Nanobody mutations against glycine cleavage system H protein

Target, glycine cleavage system H protein: MKVPADLKYSKEHEWVKVDGNRAIVGITDFAQESLGDIVFVELPSVGDTVEVDDTFGVVESVKTASDLYVPVSGEVVEVNNEVIDSPELVNQDPYGKGWMMVVEMSDPSQLDNLMSAEEYKAMVEEGN

Starting nanobody, numbered sequentially along the chain: QVQLQESGGGLVQAGGSLRLSCAASGQTSNIYAMGWFRQAPGKEREFVALINVKSGITYYADSVQGRFTISRDNAETTVYLQMNSLKPEDTAVYYCAALARRPRPGERPLRYWGQGTQVTVSS

The two are predicted to dock like this:
């Protein structure tokens, strides 16, 4: 199970990479493995406003569908159309080509509510 | 809004082959994947095979990997399941499925189902 040290993590298995006032968002290696083969991804539109604890999209695997939860509030400034066209990228490269959206953060202090890699790893390992 | 029509089921001896077909009609433009699920008596419906209509990537349950092949025609309206080396445990009703986006953002996709075709594998 990969948990990159330089990212922040939500309880809903989203990762966040901070780049200035922007947050890059995707799902973790644990999440994609738990879902199985992903066949569908729906993401917001550029210009949408997203709020913490709301959903921003959907992934569906051969087994089930799962909601994607907003880890930080802000305006969506990029979405990964490559993942929409090729959902298997989320399985293959969850922290790289499997990224989903970029949010221009409206309240960067919300990052303090996210877990470090060590906290996230502990949470996942205890639940297993 | 999407209708699915299966054909090709029947009775076959173990080790034999069958080819299932599923034709999709109606509002097919939102379909992003098509495939097959099956349900044996007293069991839950289980995944068999799926093809992504844009990328062409195929997915198989472990129990059928190497024996079954999913494909689609050039017009992208019909999918096929070639079933080889059939076993008695493959006996089930086989359902064609189509997975389609909803028009509202953030909604879970729709799964359309055919009426099913019986496959019976005798030993």
């Amino acid at each position: 199970m990969k948990v990159p040290a330089d990212l922040k993590y939500s309880k809903e298995h989203e990762w966040v990479k901070v780049d200035g006032n922007r947050a890059i968002v995707g799902i973790t290696d644990f999440a994609q493995e738990s879902l199985g083969d992903i066949v569908f991804v729906e993401l917001p539109s550029v210009g949408d406003t997203v709020e913490v604890d709301d959903t921003f999209g959907v992934v569906e695997s051969v087994k089930t569908a799962s909601d994607l939860y907003v880890p930080v509030s802000g305006e969506v400034v990029e979405v990964n159309n490559e993942v929409i066209d090729s959902p298997e990228l989320v399985n293959q490269d969850p922290y790289g080509k499997g990224w989903m959206m970029v949010v221009e953060m409206s309240d960067p202090s919300q990052l303090d509510n996210l877990m470090s890699a060590e906290e996230y790893k502990a949470m996942v390992e205890e639940g297993n | 809004q999407v209708q699915l029509q299966e054909s090709g089921g029947g009775l076959v001896q173990a080790g034999g082959s069958l080819r299932l077909s599923c034709a999709a009609s109606g509002q097919t433009s939102n379909i992003y994947a098509m495939g097959w699920f099956r349900q044996a008596p007293g069991k839950e419906r289980e995944f068999v095979a799926l093809i992504n209509v844009k990328s062409g990537i195929t997915y198989y349950a472990d129990s059928v990997q190497g024996r079954f092949t999913i494909s689609r025609d050039n017009a992208e309206t019909t999918v096929y399941l070639q079933m080889n080396s059939l076993k008695p445990e493959d006996t089930a009703v086989y359902y064609c499925a189509a997975l389609a986006r909803r028009p509202r953002p953030g909604e879970r996709p729709l799964r359309y189902w055919g009426q099913g075709t019986q496959v019976t594998v005798s030993s």

All structures and changes in binding described here came from computation, not from measurement.

Candidate 1. The nanobody received Y59->I + E107->S, in CDR2 and CDR3. The starting design, which served as the reference, had no reliable placement on the target, so neither old residue had known partners. The pair was predicted to destabilize the complex. The candidate could not be placed reliably either, leaving no contacts to explain the result.

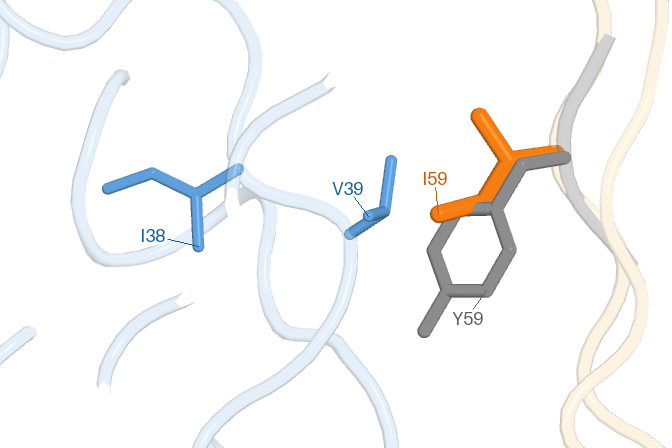
Y59->I near target I38 and V39, with the old binder overlaid on the new pose, the old side chain gray, the new one orange and target residues blue. Here and below, any dashes link polar atoms that lie close in one sampled model; the text follows the consensus of the predictions, so the two can differ.

Candidate 2. I57->N + P109->D put a polar amide in CDR2 and an acid in CDR3, replacing nonpolar residues whose contacts were unknown. These mutations were predicted to destabilize the complex and were dropped. The binding geometry remained uncertain.

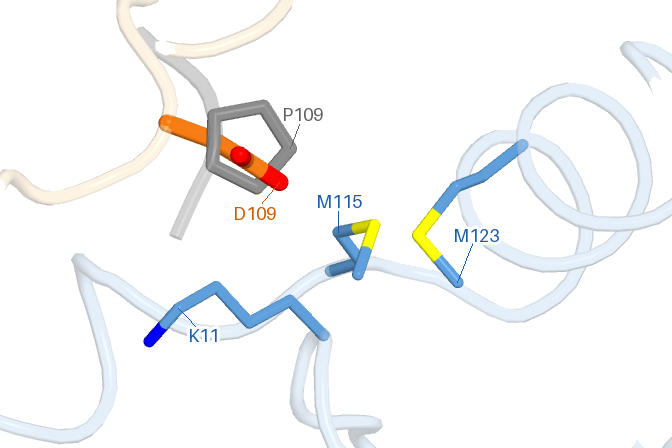
P109->D near target K11, M115 and M123, with the old binder overlaid on the new pose.

Candidate 3. Y59->H + R111->F gave CDR2 a smaller ring and exchanged a CDR3 positive charge for an aromatic group, again without known partners for the old residues. The prediction was a less stable complex. Neither new residue could be located on the target with confidence.

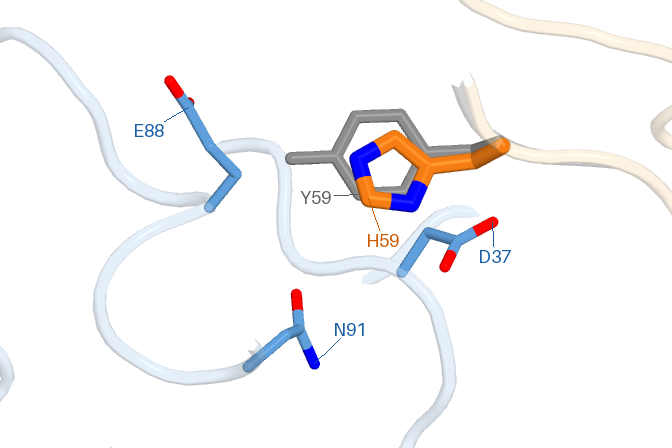
Y59->H near target D37, E88 and N91, with the old binder overlaid on the new pose.

Candidate 4. R104->N + P109->F removed a charge and a backbone constraint from CDR3, whose contacts were still undefined. Destabilization was predicted, and no dependable pose emerged to suggest why.

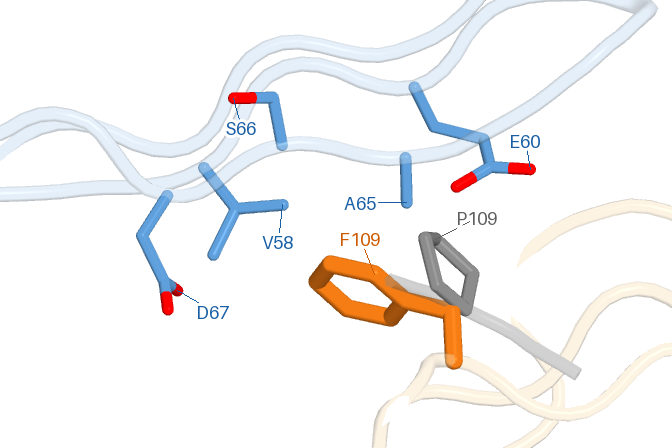
P109->F near target V58, E60 and A65, with the old binder overlaid on the new pose.

Candidate 5. R108->N + P109->K moved a positive charge one step along CDR3, between positions with no established contacts. This was predicted to destabilize the complex. The placement stayed unresolved, and the starting design remained the reference.

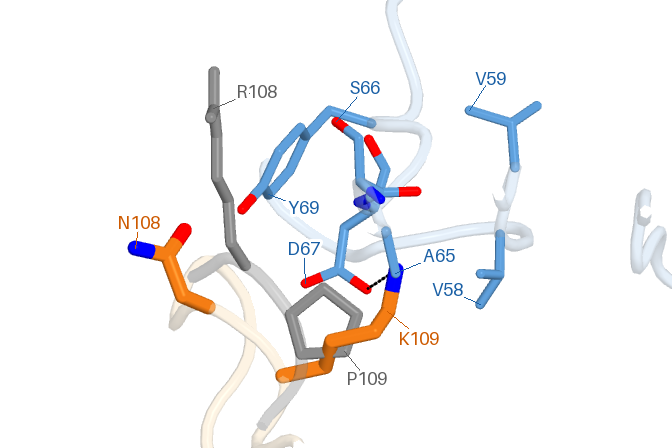
R108->N + P109->K near target V58, A65, D67 and Y69, with the old binder overlaid on the new pose.

Candidate 6. Y32->N + P105->R replaced a CDR1 tyrosine and a CDR3 proline, neither with known partners. The pair was predicted to stabilize the complex greatly, and this candidate became the reference. In a now well-defined pose, binder R105 formed a salt bridge with target E42, hydrogen-bonded to the target backbone at L43 and P44, and lay against P44. Binder N32 hydrogen-bonded to the backbone of target V39 and rested on target F40. Arginine can engage a carboxylate and backbone carbonyls at once, which plausibly suited this site, although either mutation could have driven the gain.

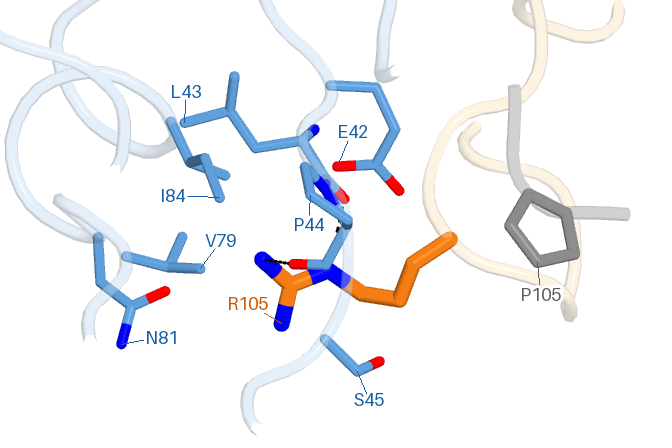
P105->R near target E42, L43 and P44.

Candidate 7. I57->S + R105->G shortened the isoleucine lying against target E88 and removed the arginine that reached target E42, L43 and P44. The mutations were predicted to destabilize the complex. Binder S57 hydrogen-bonded to target E88 and binder S55 met target S86, but G105 only grazed the target, and binder N32 lost its hydrogen bond. The new CDR2 contacts apparently could not make up for those losses.

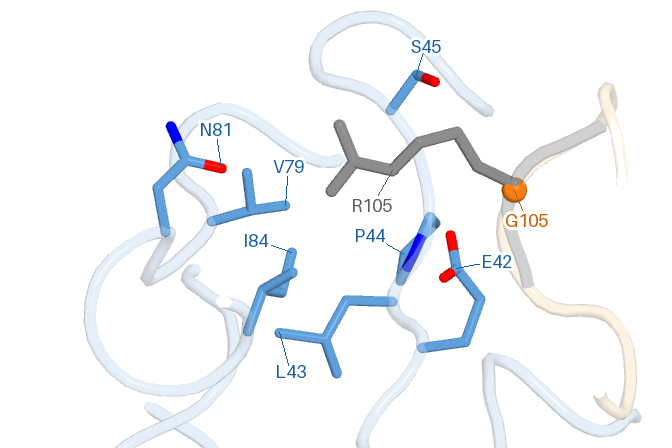
R105->G near target E42, L43 and P44.

Candidate 8. R105->G + R111->P replaced two CDR3 arginines, which formed salt bridges with target E42 and E60, respectively. A large destabilization was predicted, and the nanobody no longer had a reliable pose. Lost charge pairing may have contributed, as may the changes in loop shape that glycine and proline can bring.

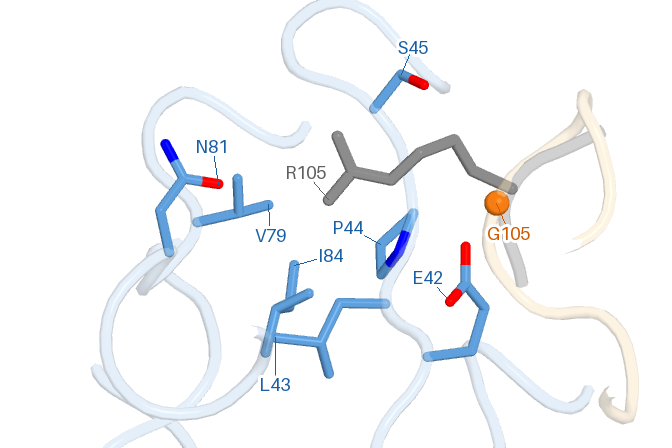
R105->G beside target E42, P44 and I84.

Candidate 9. R105->G + E107->N combined removal of the arginine at target E42 with replacement of a glutamate that only brushed target F40, E42 and V58. The complex was predicted to be much less stable. Binder G105 made no lasting contact, and N107 remained marginal. Binder N52 gained a hydrogen bond to the backbone of target D85, while binder N32 lost its bond to target V39. Since the glutamate had made so little contact, the missing arginine seemed the likelier cause.

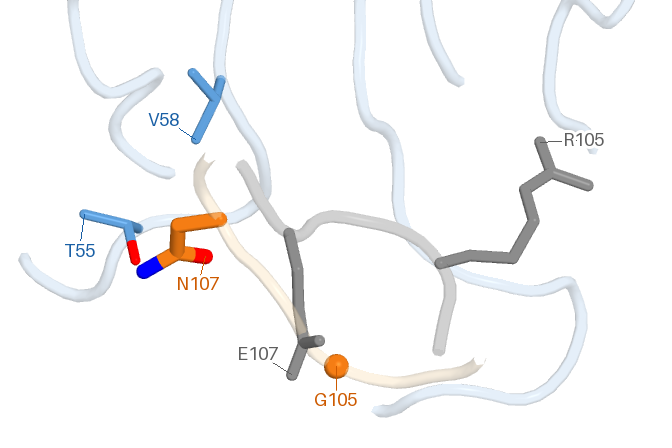
R105->G + E107->N near target T55 and V58, with the old binder overlaid on the new pose.

Candidate 10. I57->N + L99->Y altered the CDR2 residue resting on target E88 and a CDR3 leucine in light contact with target V39. Together they were predicted to destabilize the complex severely. No trustworthy pose remained. Tyrosine might have been too bulky beside target V39, or asparagine a poor substitute for isoleucine, but there were no contacts to test either idea.

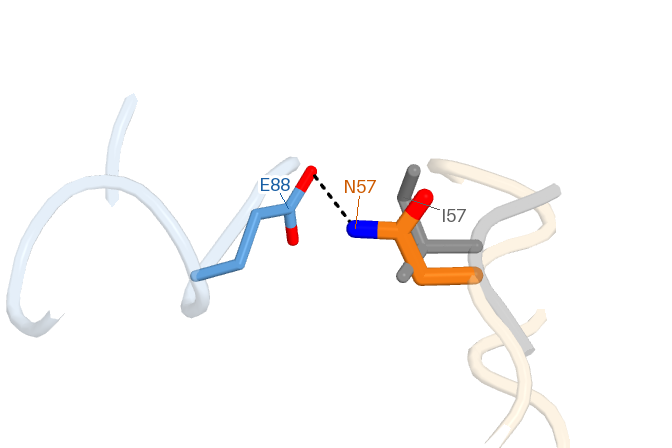
I57->N near target E88.

Candidate 11. Y59->Q + R105->S replaced a tyrosine that lay across target D37 and V39 and hydrogen-bonded to the backbone of target I38, along with the arginine paired with target E42. Strong destabilization was predicted, and the placement became uncertain. Glutamine lacks the broad ring and serine lacks the reach and charge, so the binder probably lost support at both ends of this target strand.

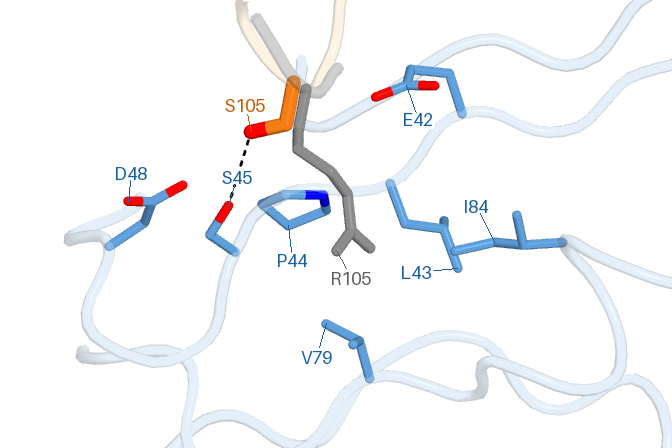
R105->S near target E42, L43 and P44.

Candidate 12. E107->Q + P109->A neutralized the glutamate skimming target F40, E42 and V58 and replaced the proline resting on target F40 and E60. The pair was predicted to stabilize the complex and was carried forward into a new reference. Binder A109 kept the contact with target F40, and its backbone hydrogen-bonded to target E60. Binder Q107 stayed peripheral, while R108 settled against target A65. Unlike proline, alanine has a backbone NH to donate, and glutamine may have eased repulsion from the acidic surface. Their shares of the gain could not be separated.

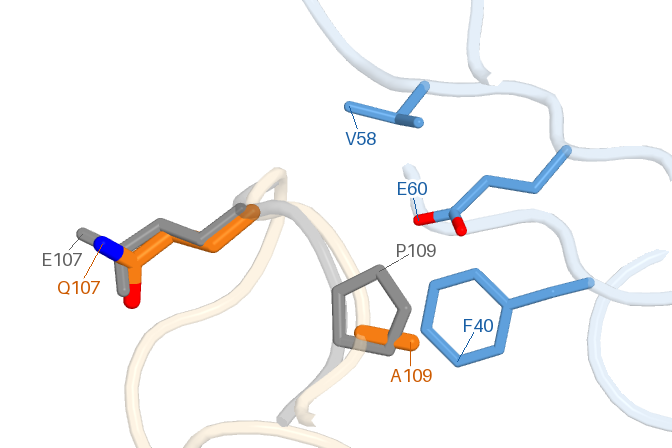
E107->Q + P109->A near target F40, V58 and E60.

Candidate 13. R101->M + G106->K changed two CDR3 residues. The arginine had lain on target F40, paired with target E42 and hydrogen-bonded to the target backbone at V41 and I84, while the glycine shared a backbone hydrogen bond with target L43. The mutations were predicted to destabilize the complex greatly, and the pose was no longer dependable. Methionine could not supply arginine's polar interactions, a likely cost, and lysine may also have disturbed the loop.

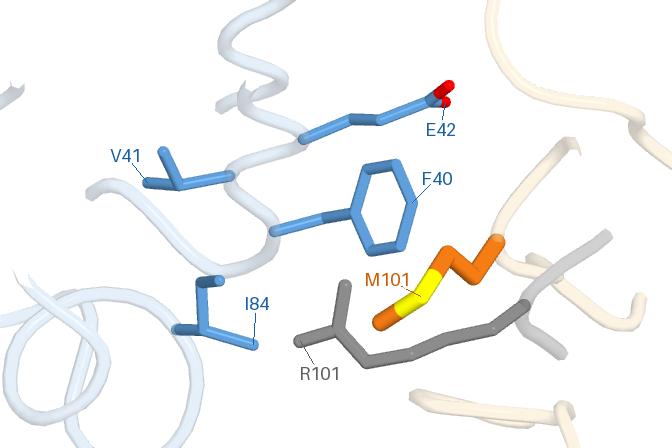
R101->M near target F40, V41, E42 and I84.

Candidate 14. I57->Y + R111->Y put tyrosines in place of the isoleucine against target E88 and the arginine paired with target E60. A more stable complex was predicted, making this candidate the reference. Binder Y57 still lay against target E88, whereas Y111 only brushed target V62. Elsewhere, binder framework residue F37 met target V62, and binder S55 contacted target S86 and hydrogen-bonded to target E88. Binder R101 lost its bond to target I84. A better fit across the surface may have outweighed the lost interactions, and the salt bridge to target E60 appeared dispensable.

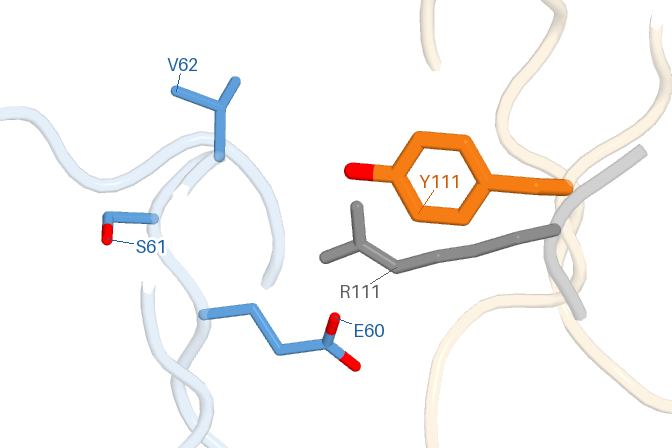
R111->Y near target E60, S61 and V62.

Candidate 15. N32->S + L50->E shortened the CDR1 residue touching target F40 and replaced the CDR2 leucine touching target V39. The pair was predicted to destabilize the complex sharply. No reliable pose survived. A carboxylate would be costly to bury against valine, especially on an already acidic target, though the serine could also have contributed.

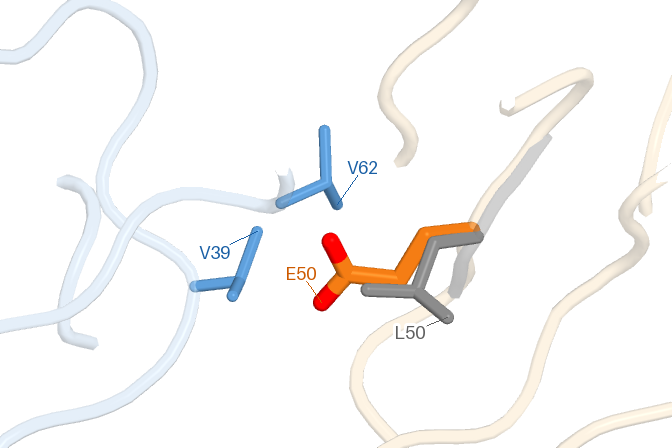
L50->E near target V39 and V62, with the variant overlaid on the earlier design's pose.

Candidate 16. Y57->N + R108->K exchanged the tyrosine on target E88 and the arginine on target V58 and A65 for smaller residues. These mutations were predicted to destabilize the complex. Binder N57 still contacted target E88, but K108 made only glancing contact with target F40, V58 and E60. Because the charge was preserved, reduced packing at one or both positions was a plausible cause.

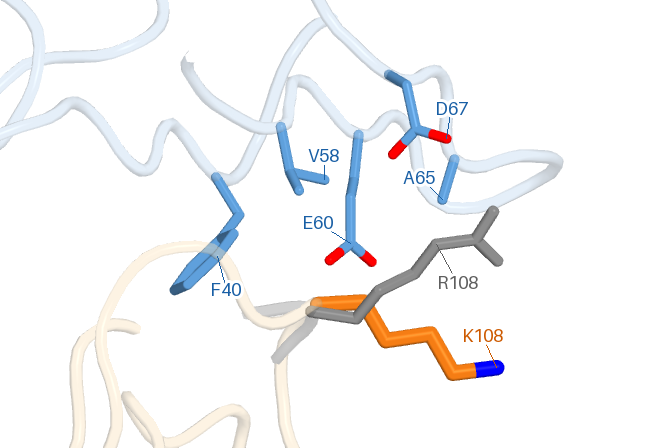
R108->K near target F40, V58, E60 and A65.

Candidate 17. R101->G + R108->E removed the side chain engaging target F40, V41 and E42 and reversed the charge of the one lying on target V58 and A65. The predicted destabilization was large. The pose shifted, with binder G101 scarcely reaching target F40 and binder E108 finding no stable partner. Binder F37 lost target V62, and binder A109 lost target F40 and E60. Removing a central arginine while adding an acid near target carboxylates probably unsettled the wider interface.

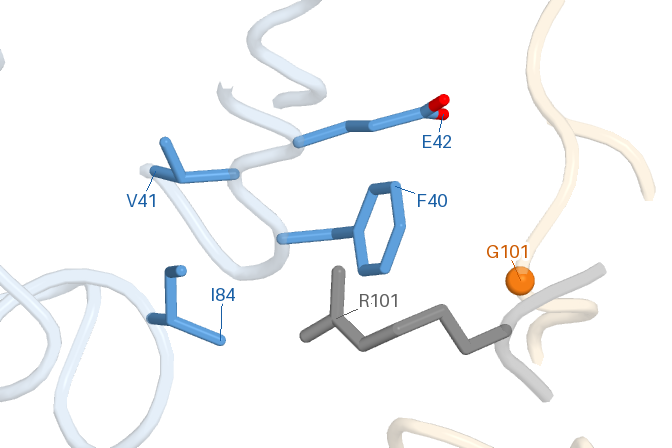
R101->G near target F40, V41, E42 and I84.

Candidate 18. G106->L + R108->G replaced the glycine whose backbone now hydrogen-bonded to target E42 and the arginine against target V58 and A65. Predicted stability was essentially unchanged, so the reference was retained. Binder L106 kept the backbone bond and added packing against target F56 and G57, while the backbone of binder G108 also bonded to target E42. Binder R101, however, lost its salt bridge and its hydrogen bond to target V41. The gains and losses seemed to cancel.

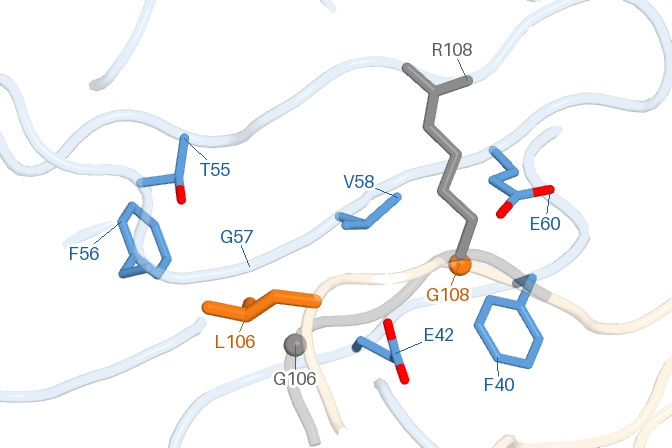
G106->L + R108->G near target E42, F56, G57 and V58.

The best design overall was candidate 14, carrying Y32->N + I57->Y + P105->R + E107->Q + P109->A + R111->Y. It had a confidently modelled interface and was predicted to form a far more stable complex than the starting nanobody.

Final sequence: QVQLQESGGGLVQAGGSLRLSCAASGQTSNINAMGWFRQAPGKEREFVALINVKSGYTYYADSVQGRFTISRDNAETTVYLQMNSLKPEDTAVYYCAALARRPRRGQRALYYWGQGTQVTVSS

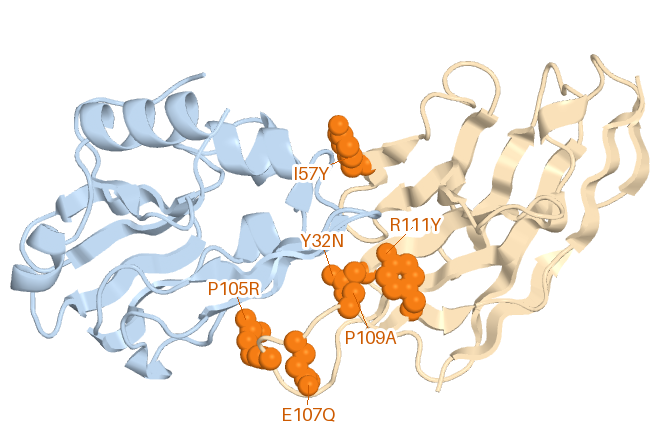
The whole final complex, with the target pale blue, the binder pale orange and side chains that differ from the start shown as orange spheres.

The predictions favored a binder that covered the target's hydrophobic V39, F40 and V62 while offering charges and hydrogen bonds to the surrounding acids and exposed backbone. In CDR3, this meant arginines at 101 and 105, both paired with target E42 and bonded to the nearby backbone. Every candidate that removed either was predicted to bind less well, although each also carried a second mutation. Neutral Q107 and small A109, with its backbone bond to target E60, were favored together.

For the hydrophobic patch, the preferred design placed binder L50, Y59 and L99 on target V39, binder N32, R101 and A109 around target F40, and framework F37 and F47 on target V62. At the edge, binder N52 and K54 engaged target D85, while binder S55 and Y57 met target E88. Larger side chains at binder position 57 accompanied better predictions than serine or asparagine. Binder positions 106, 108 and 111 tolerated some change, depending on the accompanying mutation.

The predictions argued against stripping away the arginines at target E42, introducing acids at binder 50 or 108, and giving up the tyrosine at 59 or the leucine at 99. Because all mutations came in pairs, these preferences remained inferences about the individual positions.